# Nanobody replacements against a phage integrase SAM-like domain

The target is an N-terminal phage integrase SAM-like domain-containing protein from Bacillota.

Target sequence: MRDFLKIFVNLYGTSKWSPSTFSSKVSSIENYINPIIGDWKLNEITTKGLSKYYNDLLSVPEVPRSNRKATGRCVQPANIKKIHDIIRCALNQAIRWE

Starting nanobody, numbered sequentially along the chain: EVQLVESGGGLVQAGGFLRLSCELRGSAVSKYTMAWFRQAPGKEREFVAGMYKILLYDEFVKGRFTISRDNAKSTVYLQMSSLKPEDTAIYFCARAEPGYSLRNEGNYDYWGRGTQVTVSS

Predicted starting complex, target first:
């Protein structure tokens, strides 16, 4: 997962995303995706495995933005949707690139 | 030289609490992924809790253990409460470069010697 996401960001993200979108998605990858599922093999990722990952995120304390204090609250459903959209887009692109 | 020095282990009764400390010498804890692993007799070493920007806990310890750090002292803590006999193990502190999965012990380049925690019934 992690190695593919580097390729995905460098090739797809740099051409498709605005600078602010790029920064936001990279932060989500570094804060929530790579630290938890970064070692997953792409060919072994399942919908059931991802559903467990998303449910586990609801118990993970939210990473504060760089200019804010930690709130102590966990990752919100809206943030999980953004993380899901990154993973879905990346896995769809993996299929196209083979 | 990078060194990890654990302390705070000991013997405690079930339902008790302990606070483990891990001093990172030679660099700042805020720059790295820091984690606690444990190994019970006859078992493989297992992830307990870890942090870089996120805090991540194994399901068995969630709600009972808290990982934290003090950047000024270059120290990571594991506050353990509601201890059970099943928590008896050698507890290891470990350091990894950020950007890797916290649960995978193979990502950690530096390990402490461990501190024994024994929970009696």
């Amino acid at each position: 997962m992690r190695d593919f996401l580097k390729i995905f960001v460098n090739l797809y993200g740099t051409s498709k995303w605005s600078p602010s979108t790029f920064s936001s998605k990279v932060s989500s990858i570094e804060n929530y995706i790579n630290p938890i599922i970064g070692d997953w093999k792409l060919n072994e990722i399942t919908t059931k495995g991802l559903s467990k990952y998303y449910n586990d995120l609801l118990s993970v304390p939210e990473v504060p933005r760089s200019n804010r204090k930690a709130t102590g609250r966990c990752v919100q459903p809206a943030n999980i949707k953004k993380i899901h959209d990154i993973i879905r887009c990346a896995l769809n692109q993996a299929i196209r690139w083979e | 030289e990078v060194q990890l020095v654990e302390s705070g282990g000991g013997l405690v009764q079930a339902g008790g609490f302990l606070r483990l400390s891990c001093e990172l010498r030679g660099s700042a804890v805020s720059k790295y992924t820091m984690a606690w692993f444990r190994q019970a007799p006859g078992k493989e070493r297992e992830f307990v809790a870890g942090m870089y920007k996120i805090l991540l806990y194994d399901e068995f310890v969630k709600g009972r253990f808290t990982i934290s750090r003090d950047n000024a002292k270059s120290t990571v803590y594991l506050q353990m409460s509601s201890l059970k006999p099943e928590d008896t193990a050698i507890y290891f502190c470990a350091r990894a470069e950020p950007g890797y999965s916290l649960r995978n012990e193979g990502n950690y380049d530096y390990w402490g010697r461990g501190t024994q925690v024994t929970v009696s019934s």

All structures and binding outcomes below are computed, and none is measured.

## CDR3 and CDR2 at the target's Asp39 and Pro35

The first mutant changes the binder's serine 101 to aspartate in CDR3, where the serine rests against the target's Asp39. It is a far poorer predicted binder than the starting design and has no reliable docked position. Repulsion between the two carboxylates is the likely cause.

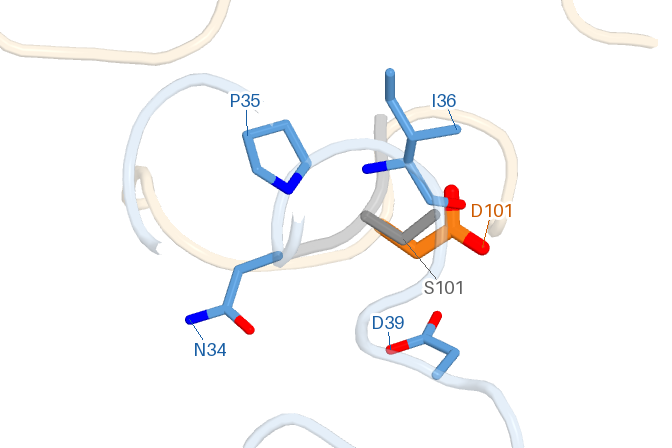
Serine 101 to aspartate, overlaid on the earlier pose near Pro35 and Asp39, with the old side chain gray, the new one orange and target residues blue. The close-ups each come from a single predicted structure, whose polar contacts are dashed; the description keeps to bonds found in a majority of the models.

The next mutant combines isoleucine 54 to leucine, leucine 102 to tyrosine and asparagine 107 to arginine. In CDR2, Ile54 packs against the target's Tyr32, Pro35, Ile36, Val60 and Val63. In CDR3, Leu102 contacts target Pro35 and shares a backbone hydrogen bond with it, while Asn107 hydrogen-bonds to target Asp39. The result is a much poorer predicted binder. Its placement is uncertain, and no single replacement can be blamed.

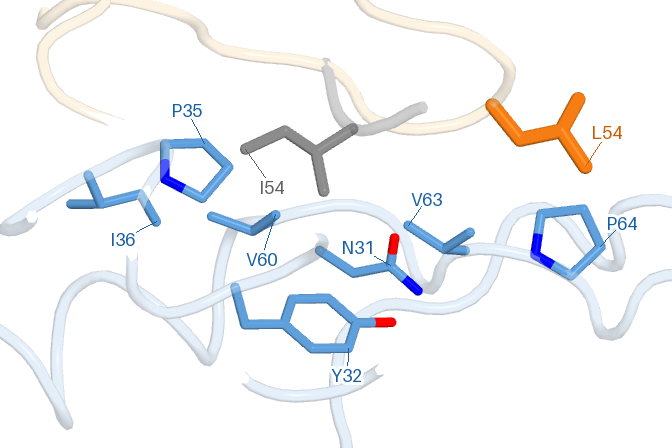
Isoleucine 54 to leucine, overlaid on the earlier pose near target Tyr32, Ile36, Val60 and Val63.

## CDR2 along the target's Val60–Pro64 loop

Two CDR2 replacements follow, lysine 53 to arginine and leucine 55 to isoleucine. The old residues lie against the target's Val63 and Pro61, respectively. This mutant is a better predicted binder and becomes the working design. Arg53 keeps the Val63 contact and adds a hydrogen bond to target Asn31. Ile55 only grazes target Val60 and Pro61, and the binder's Leu56 now meets Val60. Arginine's reach plausibly helps, although the replacements are not tested separately.

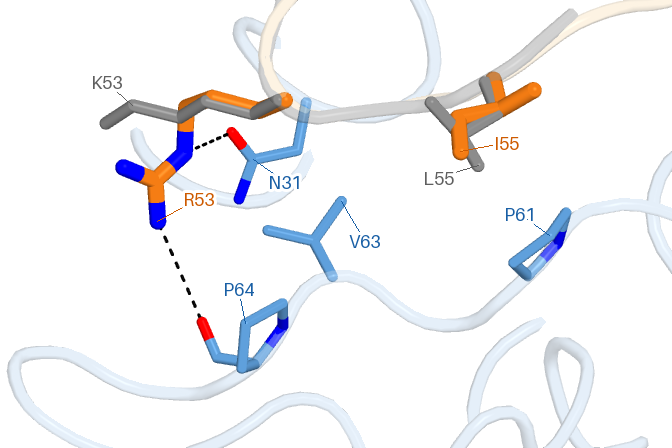
Lysine 53 to arginine and leucine 55 to isoleucine, with target Asn31, Pro61 and Val63.

Arginine 53 to lysine is then paired with isoleucine 54 to lysine. The arginine touches target Asn31 and Val63, and the isoleucine sits in the nonpolar patch from Tyr32 to Val63. The pair makes a far poorer predicted binder, with no dependable pose. Since the starting design accommodates Lys53, the likelier problem is the charge that Lys54 brings into that patch.

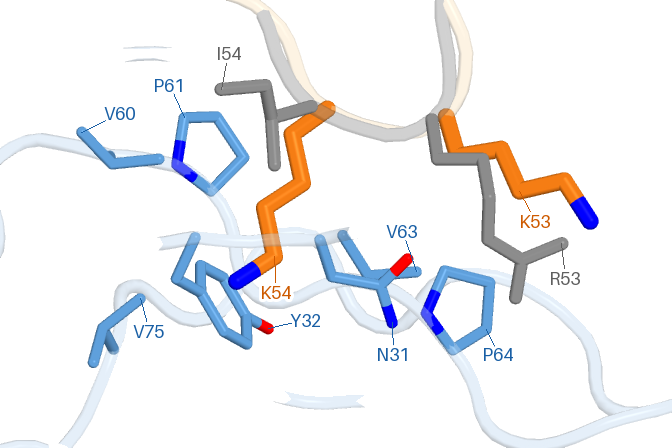
Arginine 53 to lysine and isoleucine 54 to lysine, overlaid on the earlier pose near target Asn31, Tyr32 and Val63.

## Around the target's Asp39 and Ile36

In CDR3, one mutant takes serine 101 to asparagine and asparagine 107 to glycine. In the working design, Ser101 hydrogen-bonds to the target backbone at Asn34, Gly38 and Asp39, and both residues bond to the Asp39 side chain. This is a much poorer predicted binder, and its position is unresolved. Asparagine may be too large for the serine's niche, and glycine has no side chain to offer Asp39.

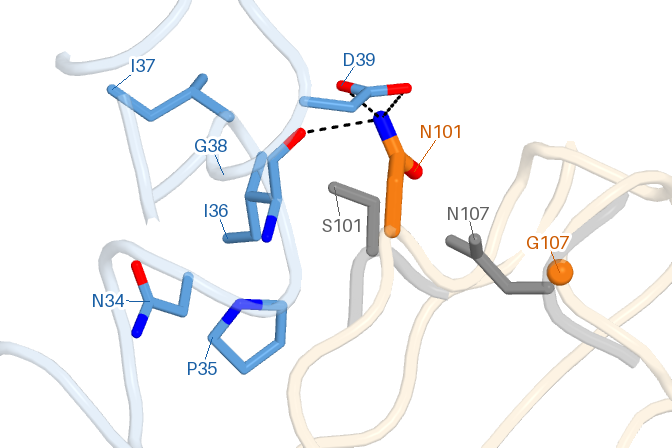
Serine 101 to asparagine and asparagine 107 to glycine, with target Asn34, Gly38 and Asp39.

Leucine 56 to asparagine alters a CDR2 residue that packs against the target's Ile36 and Val60. Alone, it yields a far poorer predicted binder that cannot be placed with confidence. The two side chains are similar in size, which suggests that this surface needs a nonpolar partner.

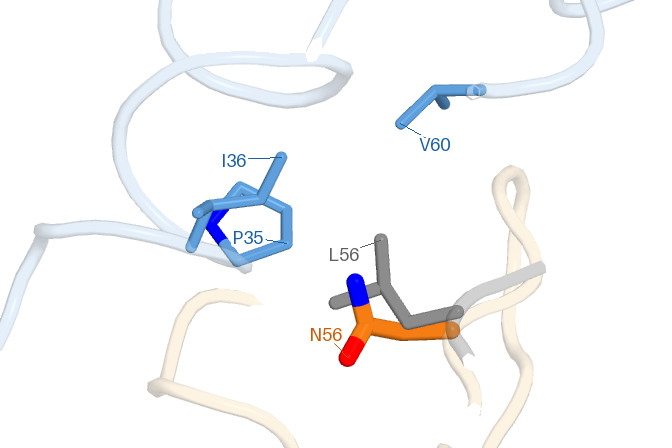
Leucine 56 to asparagine, with target Pro35, Ile36 and Val60.

Glycine 106 to glutamate falls at a CDR3 position with no stable target contact. The mutant is a comparable predicted binder and is not carried forward. Glu106 also stays clear of the target, which probably explains the tolerance. Elsewhere, framework Lys62 gains a hydrogen bond to target Ser59, and the binder's Glu59 no longer sits near the like-charged target Asp56, without evident benefit.

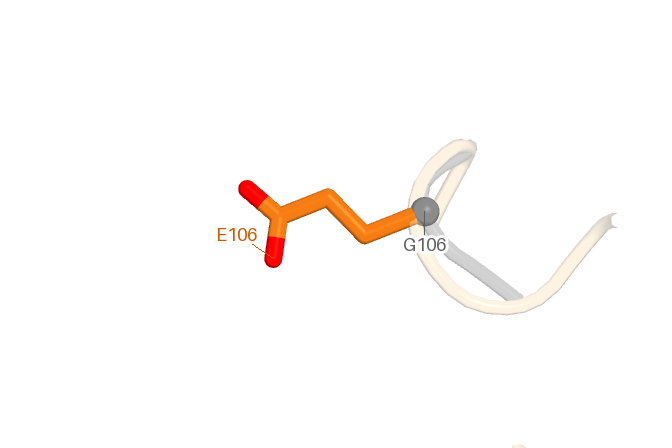
Glycine 106 to glutamate, with no target residue close enough to be drawn.

## CDR2 between the target's Asn31 and Val60

Another mutant joins arginine 53 to lysine with leucine 56 to isoleucine. Arg53 contacts target Asn31 and Val63, and Leu56 contacts target Ile36 and Val60. A poorer predicted binder results. Ile56 keeps the same partners, but Lys53 lacks the Asn31 bond, and the binder's Ser101 loses its bonds to the backbone of target Gly38 and Asp39. These losses may outweigh the separation of binder Glu59 from target Asp56, which recurs here.

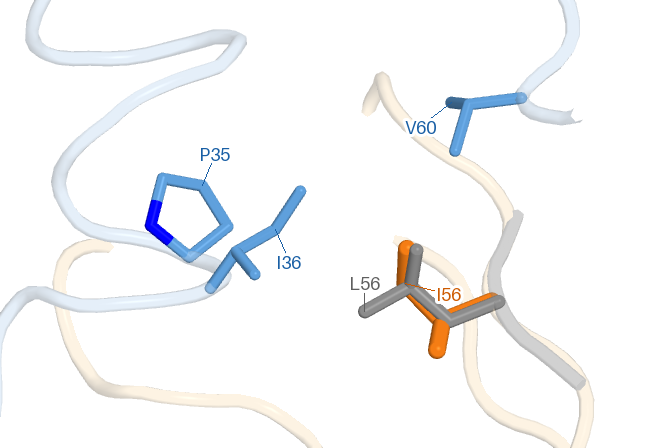
Leucine 56 to isoleucine, with target Pro35, Ile36 and Val60.

Alanine 28 to threonine in CDR1 is next combined with tyrosine 52 to arginine and isoleucine 54 to leucine in CDR2. Of the old residues, only Ile54 steadily touches the target, at the nonpolar patch. The combination is a better predicted binder, and all three replacements enter the working design. Leu54 retains the patch apart from Pro35, while Thr28 and Arg52 make no lasting contact. Binder Lys62 bonds to target Ser59, and binder Glu59 is clear of target Asp56. Leucine may fit the patch better, but this mutant does not isolate it.

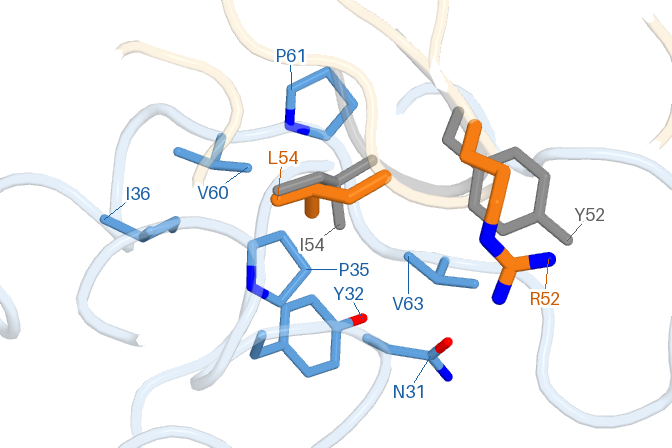
Isoleucine 54 to leucine and tyrosine 52 to arginine, with target Tyr32, Ile36, Val60 and Val63.

## CDR3 and CDR2 from the target's Arg2 to Val63

Methionine 34 to valine, at a CDR1 position without steady target contact, accompanies asparagine 107 to arginine, where the asparagine hydrogen-bonds to target Asp39. This gives a better predicted binder, which takes over as the working design. Arg107 forms a salt bridge with Asp39, and Val34 stays off the target. The binder's Ser101 adds bonds from its backbone to target Asn34 and Asp39, and its Asn104 settles against Asp39. Charge pairing is a plausible reason, but Arg107 also appears in the much poorer second mutant, so context or Val34 may matter.

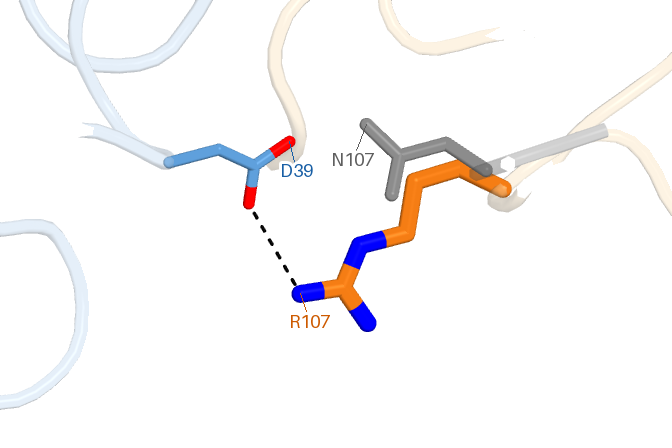
Asparagine 107 to arginine, with target Asp39.

The following mutant has leucine 56 to methionine and leucine 102 to phenylalanine. Leu56 now only brushes target Val60, while Leu102 packs on target Pro35 and bonds to its backbone. It is a poorer predicted binder than the working design. Met56 lies against target Ile36, and Phe102 preserves the Pro35 interactions, so the contacts do not explain the decline.

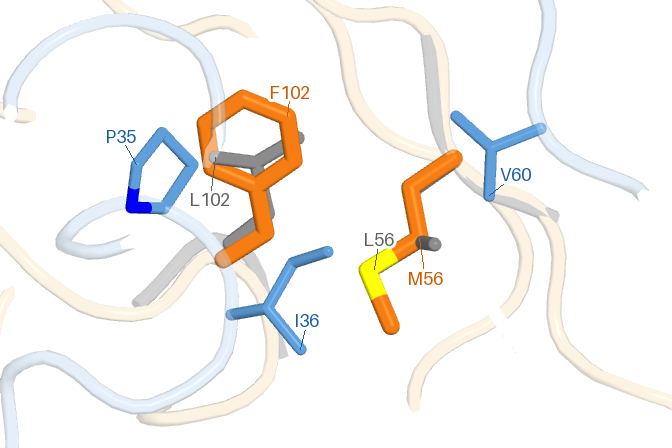
Leucine 102 to phenylalanine and leucine 56 to methionine, with target Pro35, Ile36 and Val60.

Arginine 53 to serine comes together with tyrosine 100 to tryptophan. Arg53 touches target Asn31 and Val63 and by now also bonds to the Pro64 backbone, while Tyr100 in CDR3 leans on target Arg2. The mutant is a far poorer predicted binder with no trustworthy pose. Serine is probably too short to span the arginine's partners, and tryptophan may crowd its site.

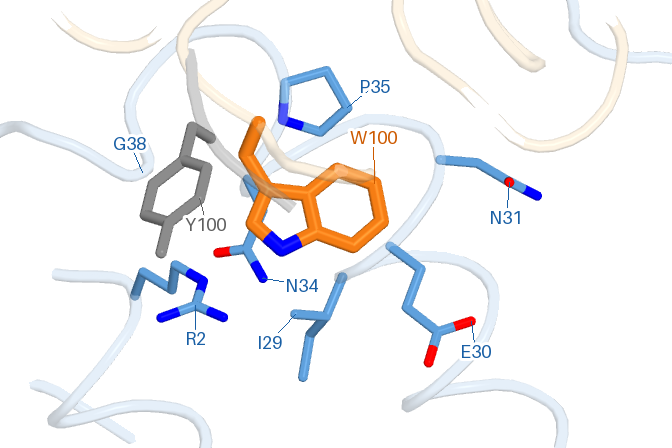
Tyrosine 100 to tryptophan, overlaid on the earlier pose near target Arg2, Asn31 and Asn34.

Leucine 54 to isoleucine restores the original residue where leucine contacts the target's Tyr32, Ile36, Val60 and Val63. This single replacement produces a much poorer predicted binder. Ile54 keeps those partners and regains Pro35, but binder Lys62 loses its bond to target Ser59, and binder Ser101 loses its backbone-to-backbone bond with target Asn34. Isoleucine branches closer to the main chain and may seat the nanobody differently, favoring leucine in this background.

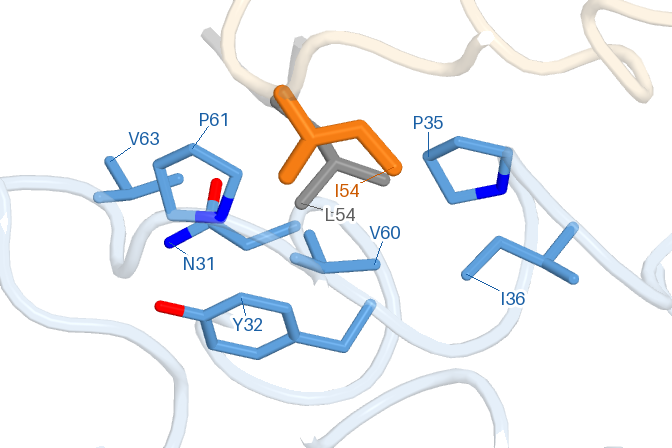
Leucine 54 to isoleucine, with target Tyr32, Pro35, Ile36, Val60 and Val63.

A CDR3 mutant combines glycine 99 to glutamine, serine 101 to glycine and asparagine 104 to glutamine. The Gly99 backbone bonds to target Arg2, Ser101 bonds to target Asn34, Ile36, Gly38 and Asp39, and Asn104 bonds to Asp39. The outcome is a far poorer predicted binder whose docking is uncertain. Loss of the serine hydroxyl could be responsible, as could either glutamine's added bulk.

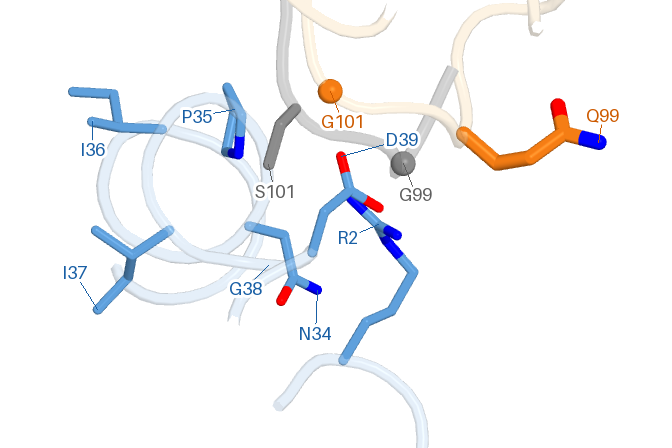
Serine 101 to glycine and glycine 99 to glutamine, with target Arg2, Asn34, Gly38 and Asp39.

Leucine 102 to tyrosine is tested alone, at the residue that packs and backbone-bonds with target Pro35. The mutant is a better predicted binder and replaces the working design. Tyr102 keeps both interactions, and the binder's Leu54 now also reaches Pro35. Aromatic rings often stack well on proline, but earlier mutants with tyrosine or phenylalanine here, alongside other replacements, are poorer. The benefit may therefore depend on the surrounding residues.

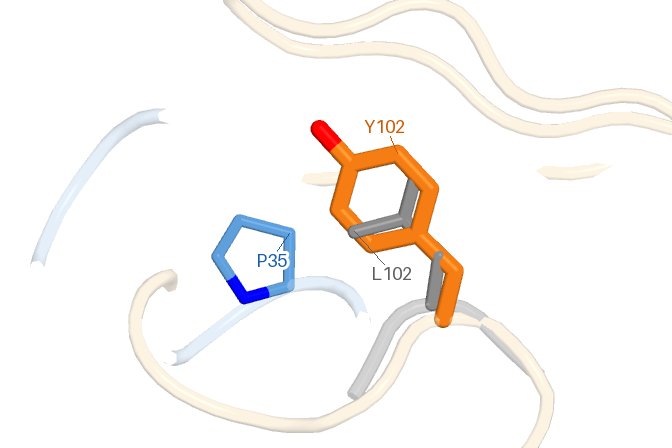
Leucine 102 to tyrosine, with target Pro35.

Arginine 53 to tryptophan is combined with glycine 99 to histidine and asparagine 104 to serine. Arg53 engages target Asn31, Val63 and Pro64, while Gly99 bonds to target Arg2 and Asn104 to target Asp39. Together they make a much poorer predicted binder, without a settled pose. The rings may not fit and serine may fall short of Asp39, but these effects cannot be separated.

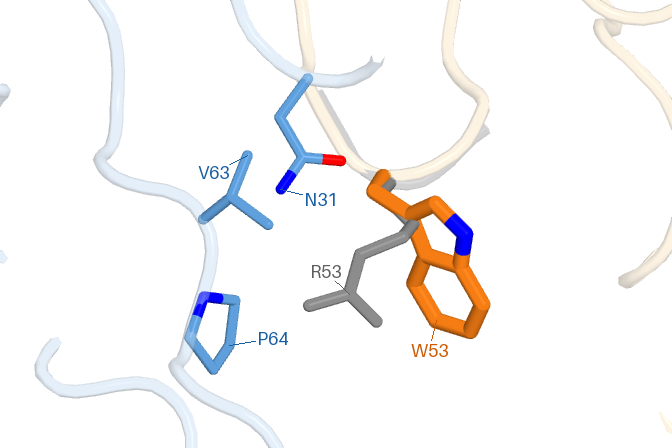
Arginine 53 to tryptophan, overlaid on the earlier pose near target Asn31, Val63 and Pro64.

## The interface as a whole

The best design carries Thr28, Val34, Arg52, Arg53, Leu54, Ile55, Tyr102 and Arg107 in place of the starting residues. It is a far better predicted binder than the start, and its interface is modelled with confidence.

Final sequence: EVQLVESGGGLVQAGGFLRLSCELRGSTVSKYTVAWFRQAPGKEREFVAGMRRLILYDEFVKGRFTISRDNAKSTVYLQMSSLKPEDTAIYFCARAEPGYSYRNEGRYDYWGRGTQVTVSS

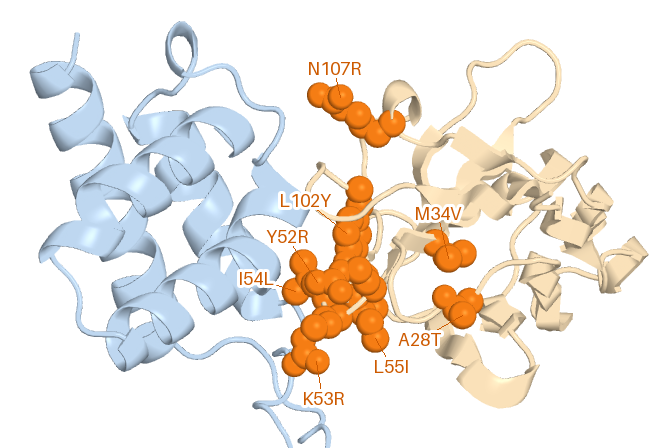
The final complex, with the target pale blue, the binder pale orange and side chains that differ from the start as orange spheres.

In CDR2, the predictions favor nonpolar side chains against the target's Tyr32, Pro35, Ile36, Val60 and Val63, with leucine at binder positions 54 and 56. They also favor a long hydrogen-bond donor, Arg53, spanning target Asn31 and Pro64. Nearby, framework Lys62 bonds to target Ser59.

In CDR3, they favor small, polar Ser101 against the target backbone from Asn34 to Asp39, with Asn104 and positively charged Arg107 meeting Asp39 and Tyr102 covering Pro35. Gly99 and Tyr100 face target Arg2 and appear best retained, although they change only in combined mutants.

The predictions argue against an acid at binder position 101, a polar residue at 56 and, less directly, a charge at 54 or a substitute for Arg53. Shape matters along with chemistry, since even isoleucine in place of Leu54 sharply weakens predicted binding.